The target is a polymerase nucleotidyl transferase domain-containing protein from Actinomycetes, possibly just one domain of it.

Target sequence: MNGLDAVALRVVARAGSALTGRQIARLAGTGTPANVRLSLLRLVDIGLVISVPAPHATMYSANRSHILWPAVEIAMNARQELNRRVAAFADSSAPEGVTVALYGSVARGDSTKTSDVDLLVVFPDEVTLDDRDEFVTGLRDNVQLWTGNDAQIYDLTESALTRQKEEGDPIVDSWAAEGIILFGNNTLGMRKAP

Starting minibinder: GSEVVFFKAFKDLRKEVMKAFRKMLKIWKKEKDKEKVKKKAEKIMEPFKNSIAGEVAEFFFLASLDAGIEPDKALRTLSLVLSIALMSLFQ

A model of the two together, with the target as the first chain:
């Protein structure tokens, strides 16, 4: 199995109806049509995808009746579960008034295949440095436990955020436009997690 | 579960989870008592139990054992599912 197999399966799993190999290749946005067809044959062989011949093309659909399909759904919803766990940790452990948001690689313009989980944490100015450090360390440790990756946490005070916004730092605009609030006050007008 | 292992990156966690899964498949091939297989599998997966990858892999093994899914297909499917988890978490 290779990375293209996972991309192809995700395309099929998100589809509401059967797709041709050409449609899947277009939606995958990577790999050649020939390699996507090979991926689909492997997915049919393991039973997660159903193929149906048609006069002009083979049609492919998700086999949601496969007994292992729930694992595909868990994997596809892994970010929602991460978001839920971050919110629950903040609810149980954050100092009063803390905001936690997710900001993806799009917000910074940089991402890596070994990517960290990118989190923004905003503390009220009265939260002590020790309390900030304790929360950030706990959050980082738990994200590493949950995902196997480090959390890239950018933490600042409310006054520092205001200053950064007044100075026109483009990262603040990126957070506001593309960030997802997971916990706390939404002073930047970020989207909420679904 | 107090002996949870931290990993530097998802690729390292995935590698160790896949190694654990292969170990569980070897036990399944040798041991006919499904309850003994389940107990050994739970012990093998203990270091990974709070990670998303570990939860998926343990569920996946137990479901495959109960359904009698061919081990090579189970291994290929888990590898695929973990790749989807990576995409969902970090892309």
């Amino acid at each position: 199995m290779n990375g293209l197999d996972a991309v192809a399966l995700r395309v099929v799993a998100r589809a509401g109806s059967a797709l041709t190999g050409r449609q899947i290749a277009r939606l995958a946005g990577t790999g050649t049509p020939a390699n996507v067809r090979l991926s689909l044959l492997r997915l049919v062989d393991i039973g997660l995808v159903i193929s149906v011949p048609a006069p002009h093309a083979t049609m492919y659909s998700a086999n949601r009746s496969h007994i292992l399909w729930p694992a595909v759904e868990i994997a596809m919803n892994a970010r929602q579960e991460l978001n839920r766990r971050v919110a629950a940790f903040a609810d149980s452990s954050a100092p009063e008034g803390v905001t936690v948001a997710l900001y993806g690689s799009v917000a910074r313009g940089d991402s890596t295949k070994t990517s960290d989980v990118d989190l923004l944490v905003v503390f009220p100015d009265e939260v002590t440095l020790d309390d900030r450090d304790e929360f950030v360390t706990g959050l980082r440790d738990n994200v590493q436990l949950w995902t196997g990756n480090d959390a890239q946490i950018y933490d600042l005070t409310e006054s520092a955020l205001t200053r950064q916004k007044e100075e026109g730092d483009p990262i603040v605009d990126s957070w506001a436009a593309e960030g997802i609030i997971l916990f706390g006050n939404n002073t930047l007008g970020m989207r909420k997690a679904p | 579960g107090s002996e949870v292992v931290f990993f530097k990156a998802f690729k390292d966690l995935r590698k160790e989870v896949m190694k654990a899964f292969r170990k569980m498949l070897k036990i399944w091939k040798k041991e006919k008592d499904k309850e003994k297989v389940k107990k050994k599998a739970e012990k093998i997966m203990e270091p990974f139990k709070n990670s998303i990858a570990g939860e998926v892999a343990e569920f996946f093994f137990l479901a495959s054992l109960d359904a009698g899914i061919e081990p090579d297909k189970a291994l290929r499917t888990l590898s695929l599912v973990l790749s989807i988890a990576l995409m969902s978490l970090f892309q």

All structures and outcomes here are computational predictions, judged at the binding interface rather than measured.

## Candidate 1: I52G and L80H

The I52G/L80H variant should bind far less tightly than the starting design, our first reference. Binder I52 shares a backbone hydrogen bond with target W146, while binder L80 nestles against target M1, D5, A6, L9 and L43. The variant has no reliable predicted pose. Glycine may loosen helix 3, and histidine may fit poorly on helix 4, but their effects cannot be separated.

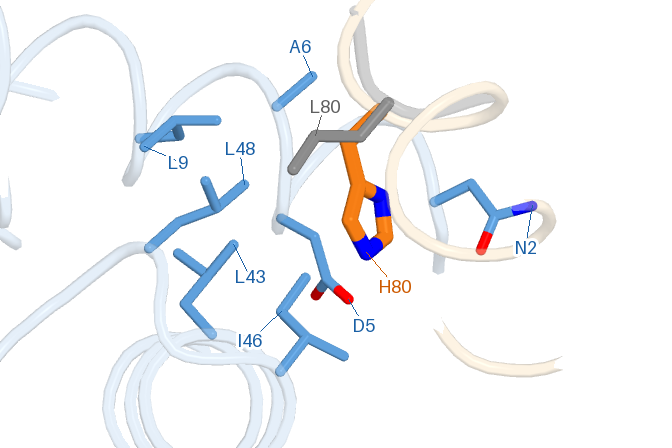
L80H, with the old side chain gray, the new one orange, and target residues including A6, L9 and L43 blue. In every panel, a dashed line is a polar contact in that particular model; the description keeps to bonds found in a majority of the models.

## Candidate 2: A63R

With A63R, modelled binding rises. The alanine on binder helix 3 only grazes target L68, whereas arginine lies against target I67 and hydrogen-bonds to its backbone. A long side chain with a hydrogen-donating tip seems to suit this loop. This becomes the reference.

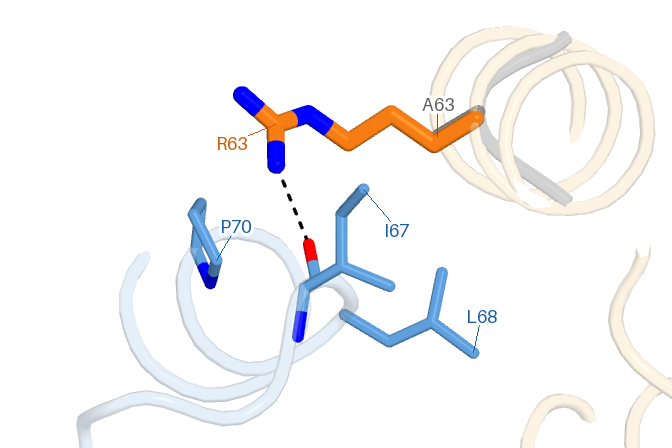
A63R beside target I67, L68 and P70.

## Candidate 3: R63W

Once R63W is introduced, the binder is predicted to become much weaker. Tryptophan trades the hold on target I67 for contact with target P70, and binder F59 loses target P70 and A71. The bulky ring may both sacrifice a hydrogen bond and displace a neighbour. R63 stays.

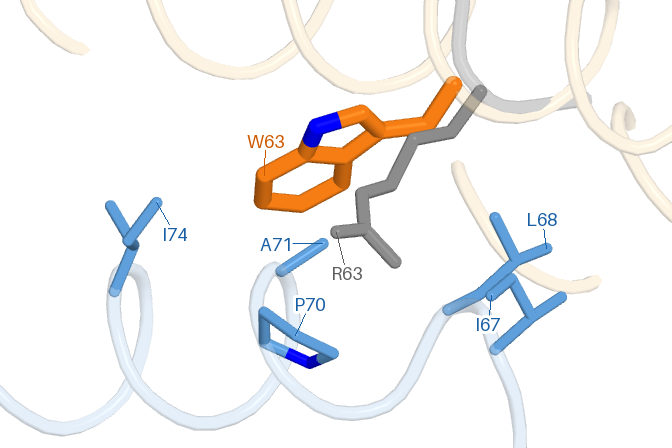
R63W near target I67, P70 and A71.

## Candidate 4: L80F

The L80F variant should bind less tightly than the reference. Phenylalanine keeps target D5 and L43 but exchanges A6 and L9 for M1 and I46, suggesting that the ring is too large to settle where leucine sits. L80 stays.

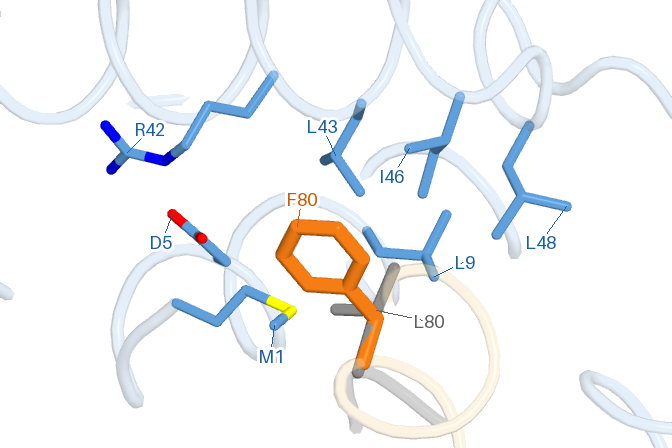
L80F among target M1, D5, L43 and I46.

## Candidate 5: K8Q and A85F

With K8Q and A85F together, modelled binding drops sharply. Binder loop position 8 loses its faint contacts, while phenylalanine on helix 4 reaches target A78 as well as A75. Binder L13, I52 and F59 each lose a contact, so the ring may wedge the helices apart, though K8Q could contribute. Neither replacement is kept.

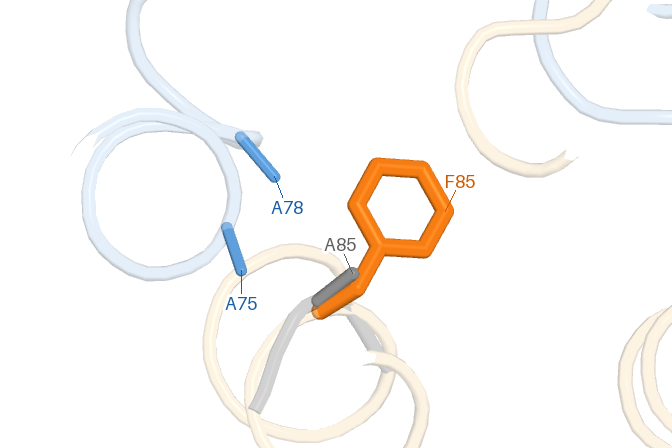
A85F facing target A75 and A78.

## Candidate 6: V4M

Once V4M is introduced, the binder is expected to be neither tighter nor weaker. Both hydrophobic side chains reach from the binder's opening loop to target L145, and an added contact between binder F6 and target D141 brings no evident benefit. V4 stays.

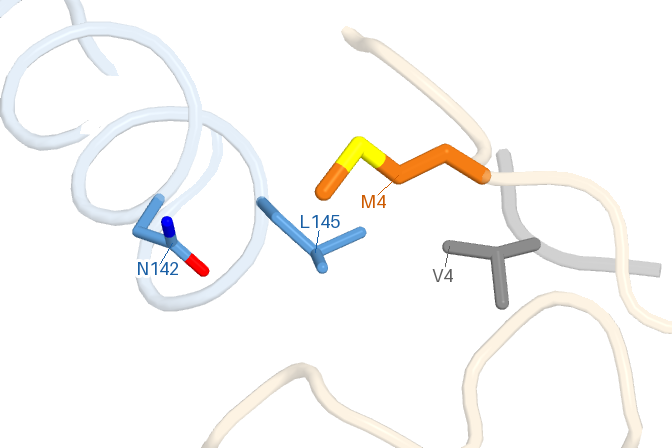
V4M near target N142 and L145.

## Candidate 7: L89S

The L89S variant should bind far less tightly than the reference. Near the end of binder helix 4, leucine rests on target A78 and L82 and makes a backbone hydrogen bond to target R79. With serine, the binder cannot be placed reliably, probably because a small polar group cannot replace this hydrophobic anchor. L89 stays.

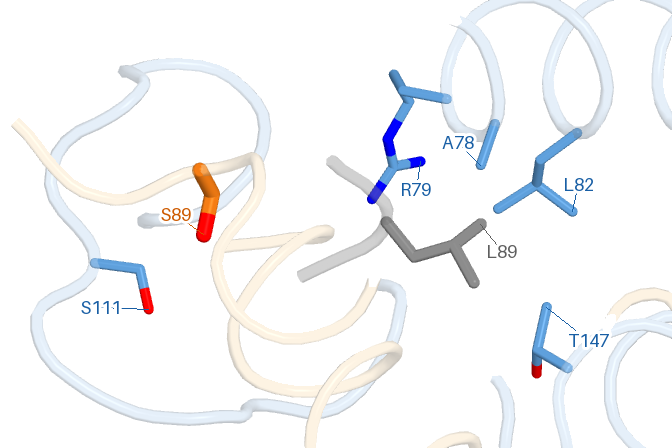
L89S laid onto the reference pose, near target A78, R79 and L82.

## Candidate 8: F59Y

With F59Y, modelled binding holds steady. The ring on binder helix 3 still covers target P70 and A71, although it leaves I74. That shared aromatic contact appears sufficient, and the reference keeps F59.

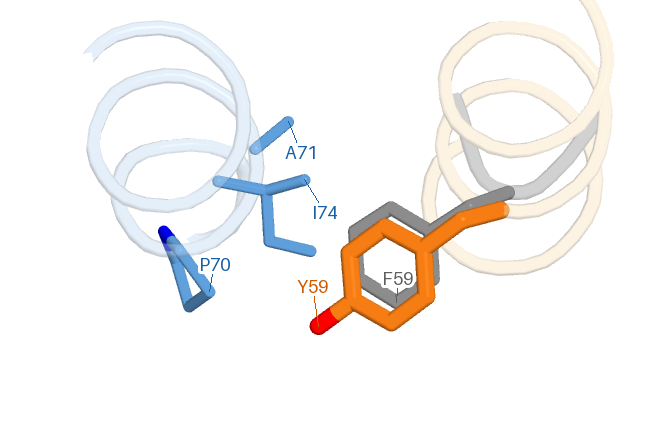
F59Y beside target P70, A71 and I74.

## Candidate 9: V81Y

Once V81Y is introduced, the binder is predicted to weaken. Valine on helix 4 touches target A71; tyrosine adds target L48 and V72 and a hydrogen bond to the target's L68 backbone. However, binder I69 and Q91 lose contacts, so making room for the ring may compromise the wider fit. V81 stays.

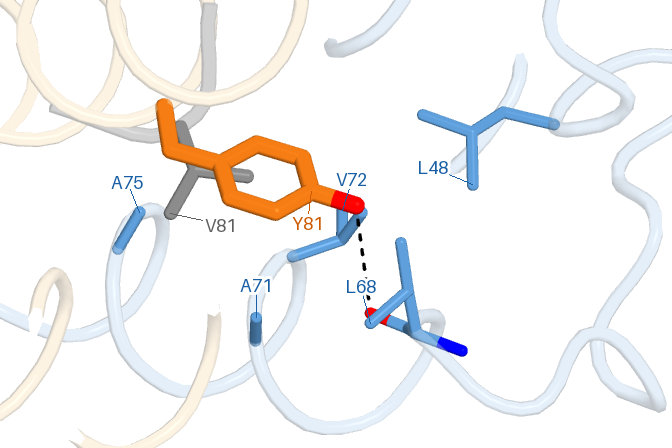
V81Y among target L48, L68, A71 and V72.

## Candidate 10: F10Y

The F10Y variant should bind more tightly than the reference. This position on binder helix 1 makes the same backbone hydrogen bonds to target G148 and N149 either way, so the contacts do not explain the gain. Y10 joins R63 in the reference.

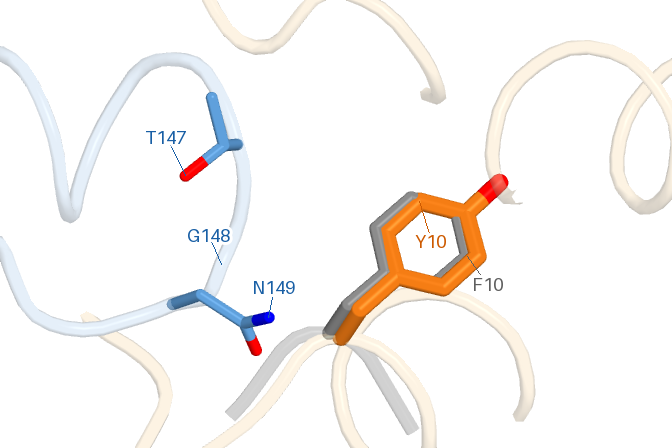
F10Y beside target T147, G148 and N149.

## Candidate 11: A85G

With A85G, modelled binding falls steeply. The binder's alanine sits against target A75, which glycine hardly reaches. Removing the methyl group probably leaves a gap and may also destabilize helix 4. A85 stays.

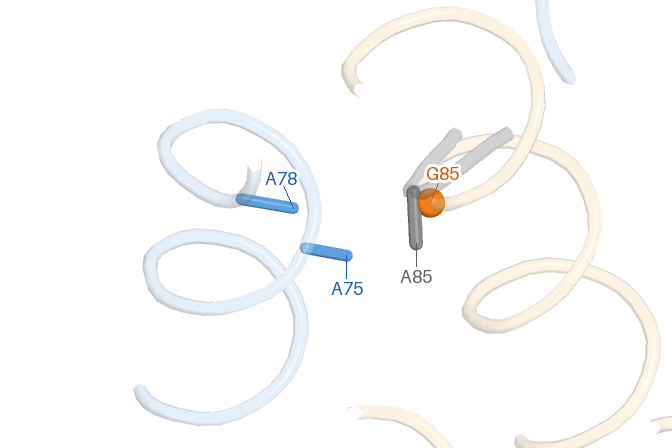
A85G opposite target A75 and A78.

## Candidate 12: F7R and I52E

Once F7R and I52E are introduced, the binder is expected to be far weaker. Binder loop position 7 loses its backbone hydrogen bond to target Q144. Glutamate keeps the bond to target W146 but shifts from target E81 to A78, perhaps through charge repulsion. Hydrogen bonds from binder Y10 to target G148 and binder N50 to target R85 also vanish. Either replacement could be responsible, and neither is kept.

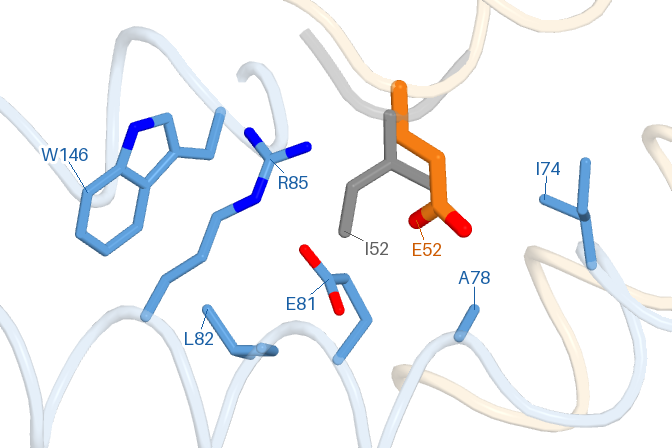
I52E near target A78, E81 and W146.

## Candidate 13: E55R

The E55R variant should bind much less tightly than the reference. Glutamate on binder helix 3 forms a salt bridge with target R85, and arginine puts a positive charge there instead. Turning attraction into repulsion is the likely cause. E55 stays.

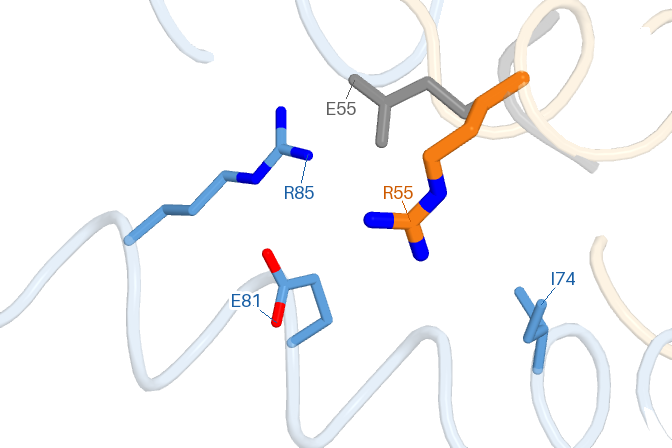
E55R near target E81 and R85.

## Candidate 14: Y10K and N50I

With Y10K and N50I, modelled binding drops. Lysine touches target N149 but lacks tyrosine's backbone hydrogen bonds. Isoleucine, in a binder loop, preserves the contacts with target R85 and L145 and adds W146. The lost bonds are a plausible cause, but neither replacement is tested alone. The reference is unchanged.

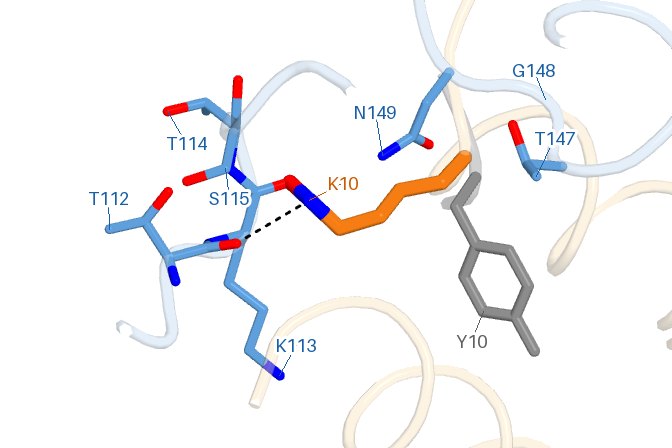
Y10K near target K113, G148 and N149.

## Candidate 15: F6G and I52A

Once F6G and I52A are introduced, the binder is predicted to weaken greatly. Glycine in the opening loop gives up target D141 and Q144, while alanine loses target E81 and the backbone bond to target W146. Trimming either large side chain may remove support from this region. Both replacements are dropped.

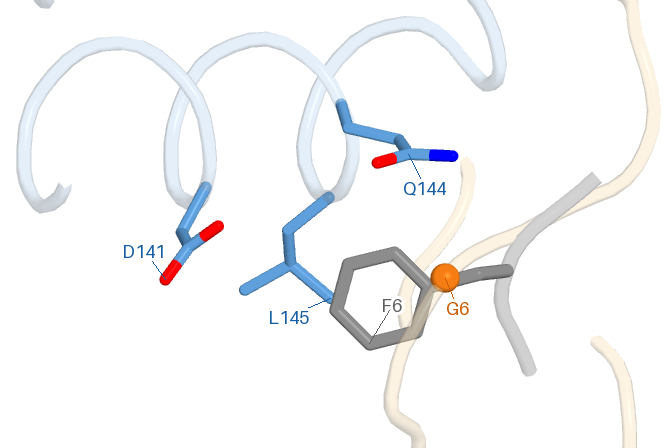
F6G beside target D141, Q144 and L145.

## Candidate 16: A9N

The A9N variant should bind more tightly than the reference. Both residues link the binder's opening loop to target G148, backbone to backbone, leaving the improvement unexplained by contacts. N9 is carried forward.

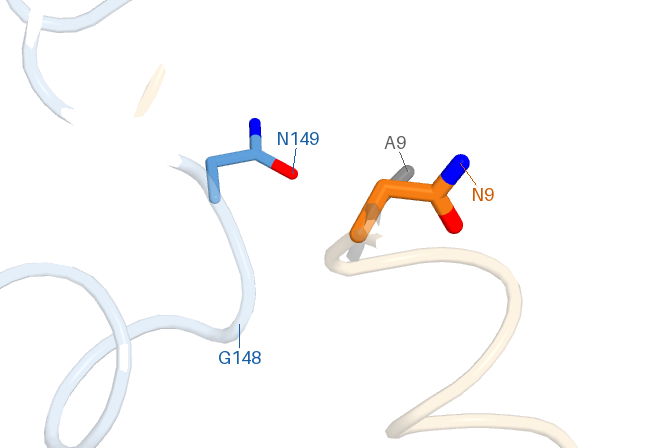
A9N beside target G148 and N149.

## Candidate 17: L80T

With L80T, modelled binding stays about level. The smaller threonine retains target D5 and A6 but releases L9 and L43. Binder T77 gains contact with target I46 and L48, which may compensate. The reference keeps L80.

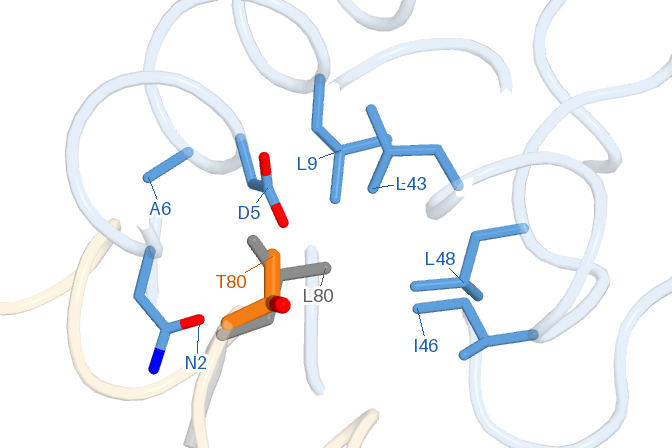
L80T near target D5, A6, L9 and L43.

## Candidate 18: F60V and L86E

Once F60V and L86E are introduced, the binder is predicted to become tighter. Valine on helix 3 keeps target L68 but leaves A71. On helix 4, where leucine only brushes target T114, glutamate forms a salt bridge with target K113. Binder Y10 also moves a backbone bond from target G148 to K113. The charge pair may help secure this target loop, but neither replacement can take sole credit. Both are kept.

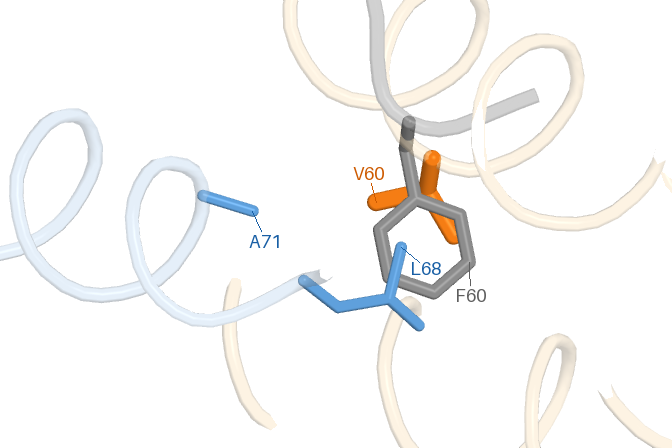
F60V beside target L68 and A71.

## What the predictions favor

The best design is candidate 18, which carries A9N, F10Y, F60V, A63R and L86E and is predicted to bind far more tightly than the start.

Final sequence: GSEVVFFKNYKDLRKEVMKAFRKMLKIWKKEKDKEKVKKKAEKIMEPFKNSIAGEVAEFVFLRSLDAGIEPDKALRTLSLVLSIAEMSLFQ

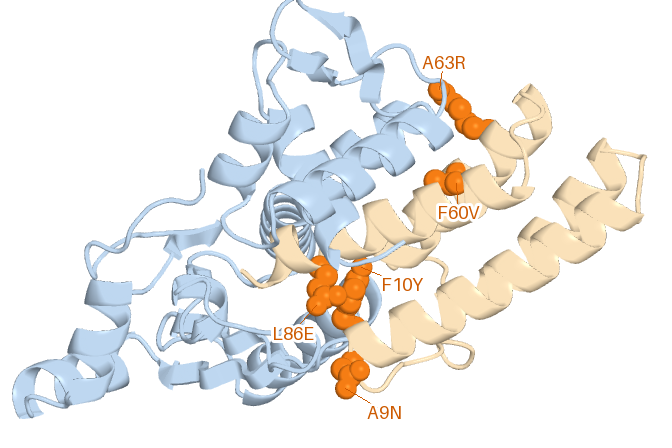
The final complex, with the target pale blue, the binder pale orange, and side chains that differ from the start as orange spheres.

Along binder helix 4, the predictions favor a closely fitted, mostly hydrophobic face: L80, V81, I84, A85 and L89. Position 89 prefers leucine to serine, and 85 prefers alanine to glycine. Position 80 tolerates threonine, but the aromatic rings tried at 80 and 81 lower predicted binding.

On binder helix 3, they favor a negative charge at 55 facing target R85, arginine at 63 reaching the target's I67 backbone, and phenylalanine or tyrosine at 59 over target P70 and A71. Isoleucine looks worth keeping at 52, although it is only ever replaced alongside another residue.

Near the target's loops, they favor asparagine at binder position 9 and tyrosine at 10, with backbone hydrogen bonding preserved. They also favor glutamate at 86 opposite target K113, at least when paired with valine at 60. Overall, the predictions argue against placing like charges together, stripping hydrophobic anchors, and adding bulk where the helices already meet closely.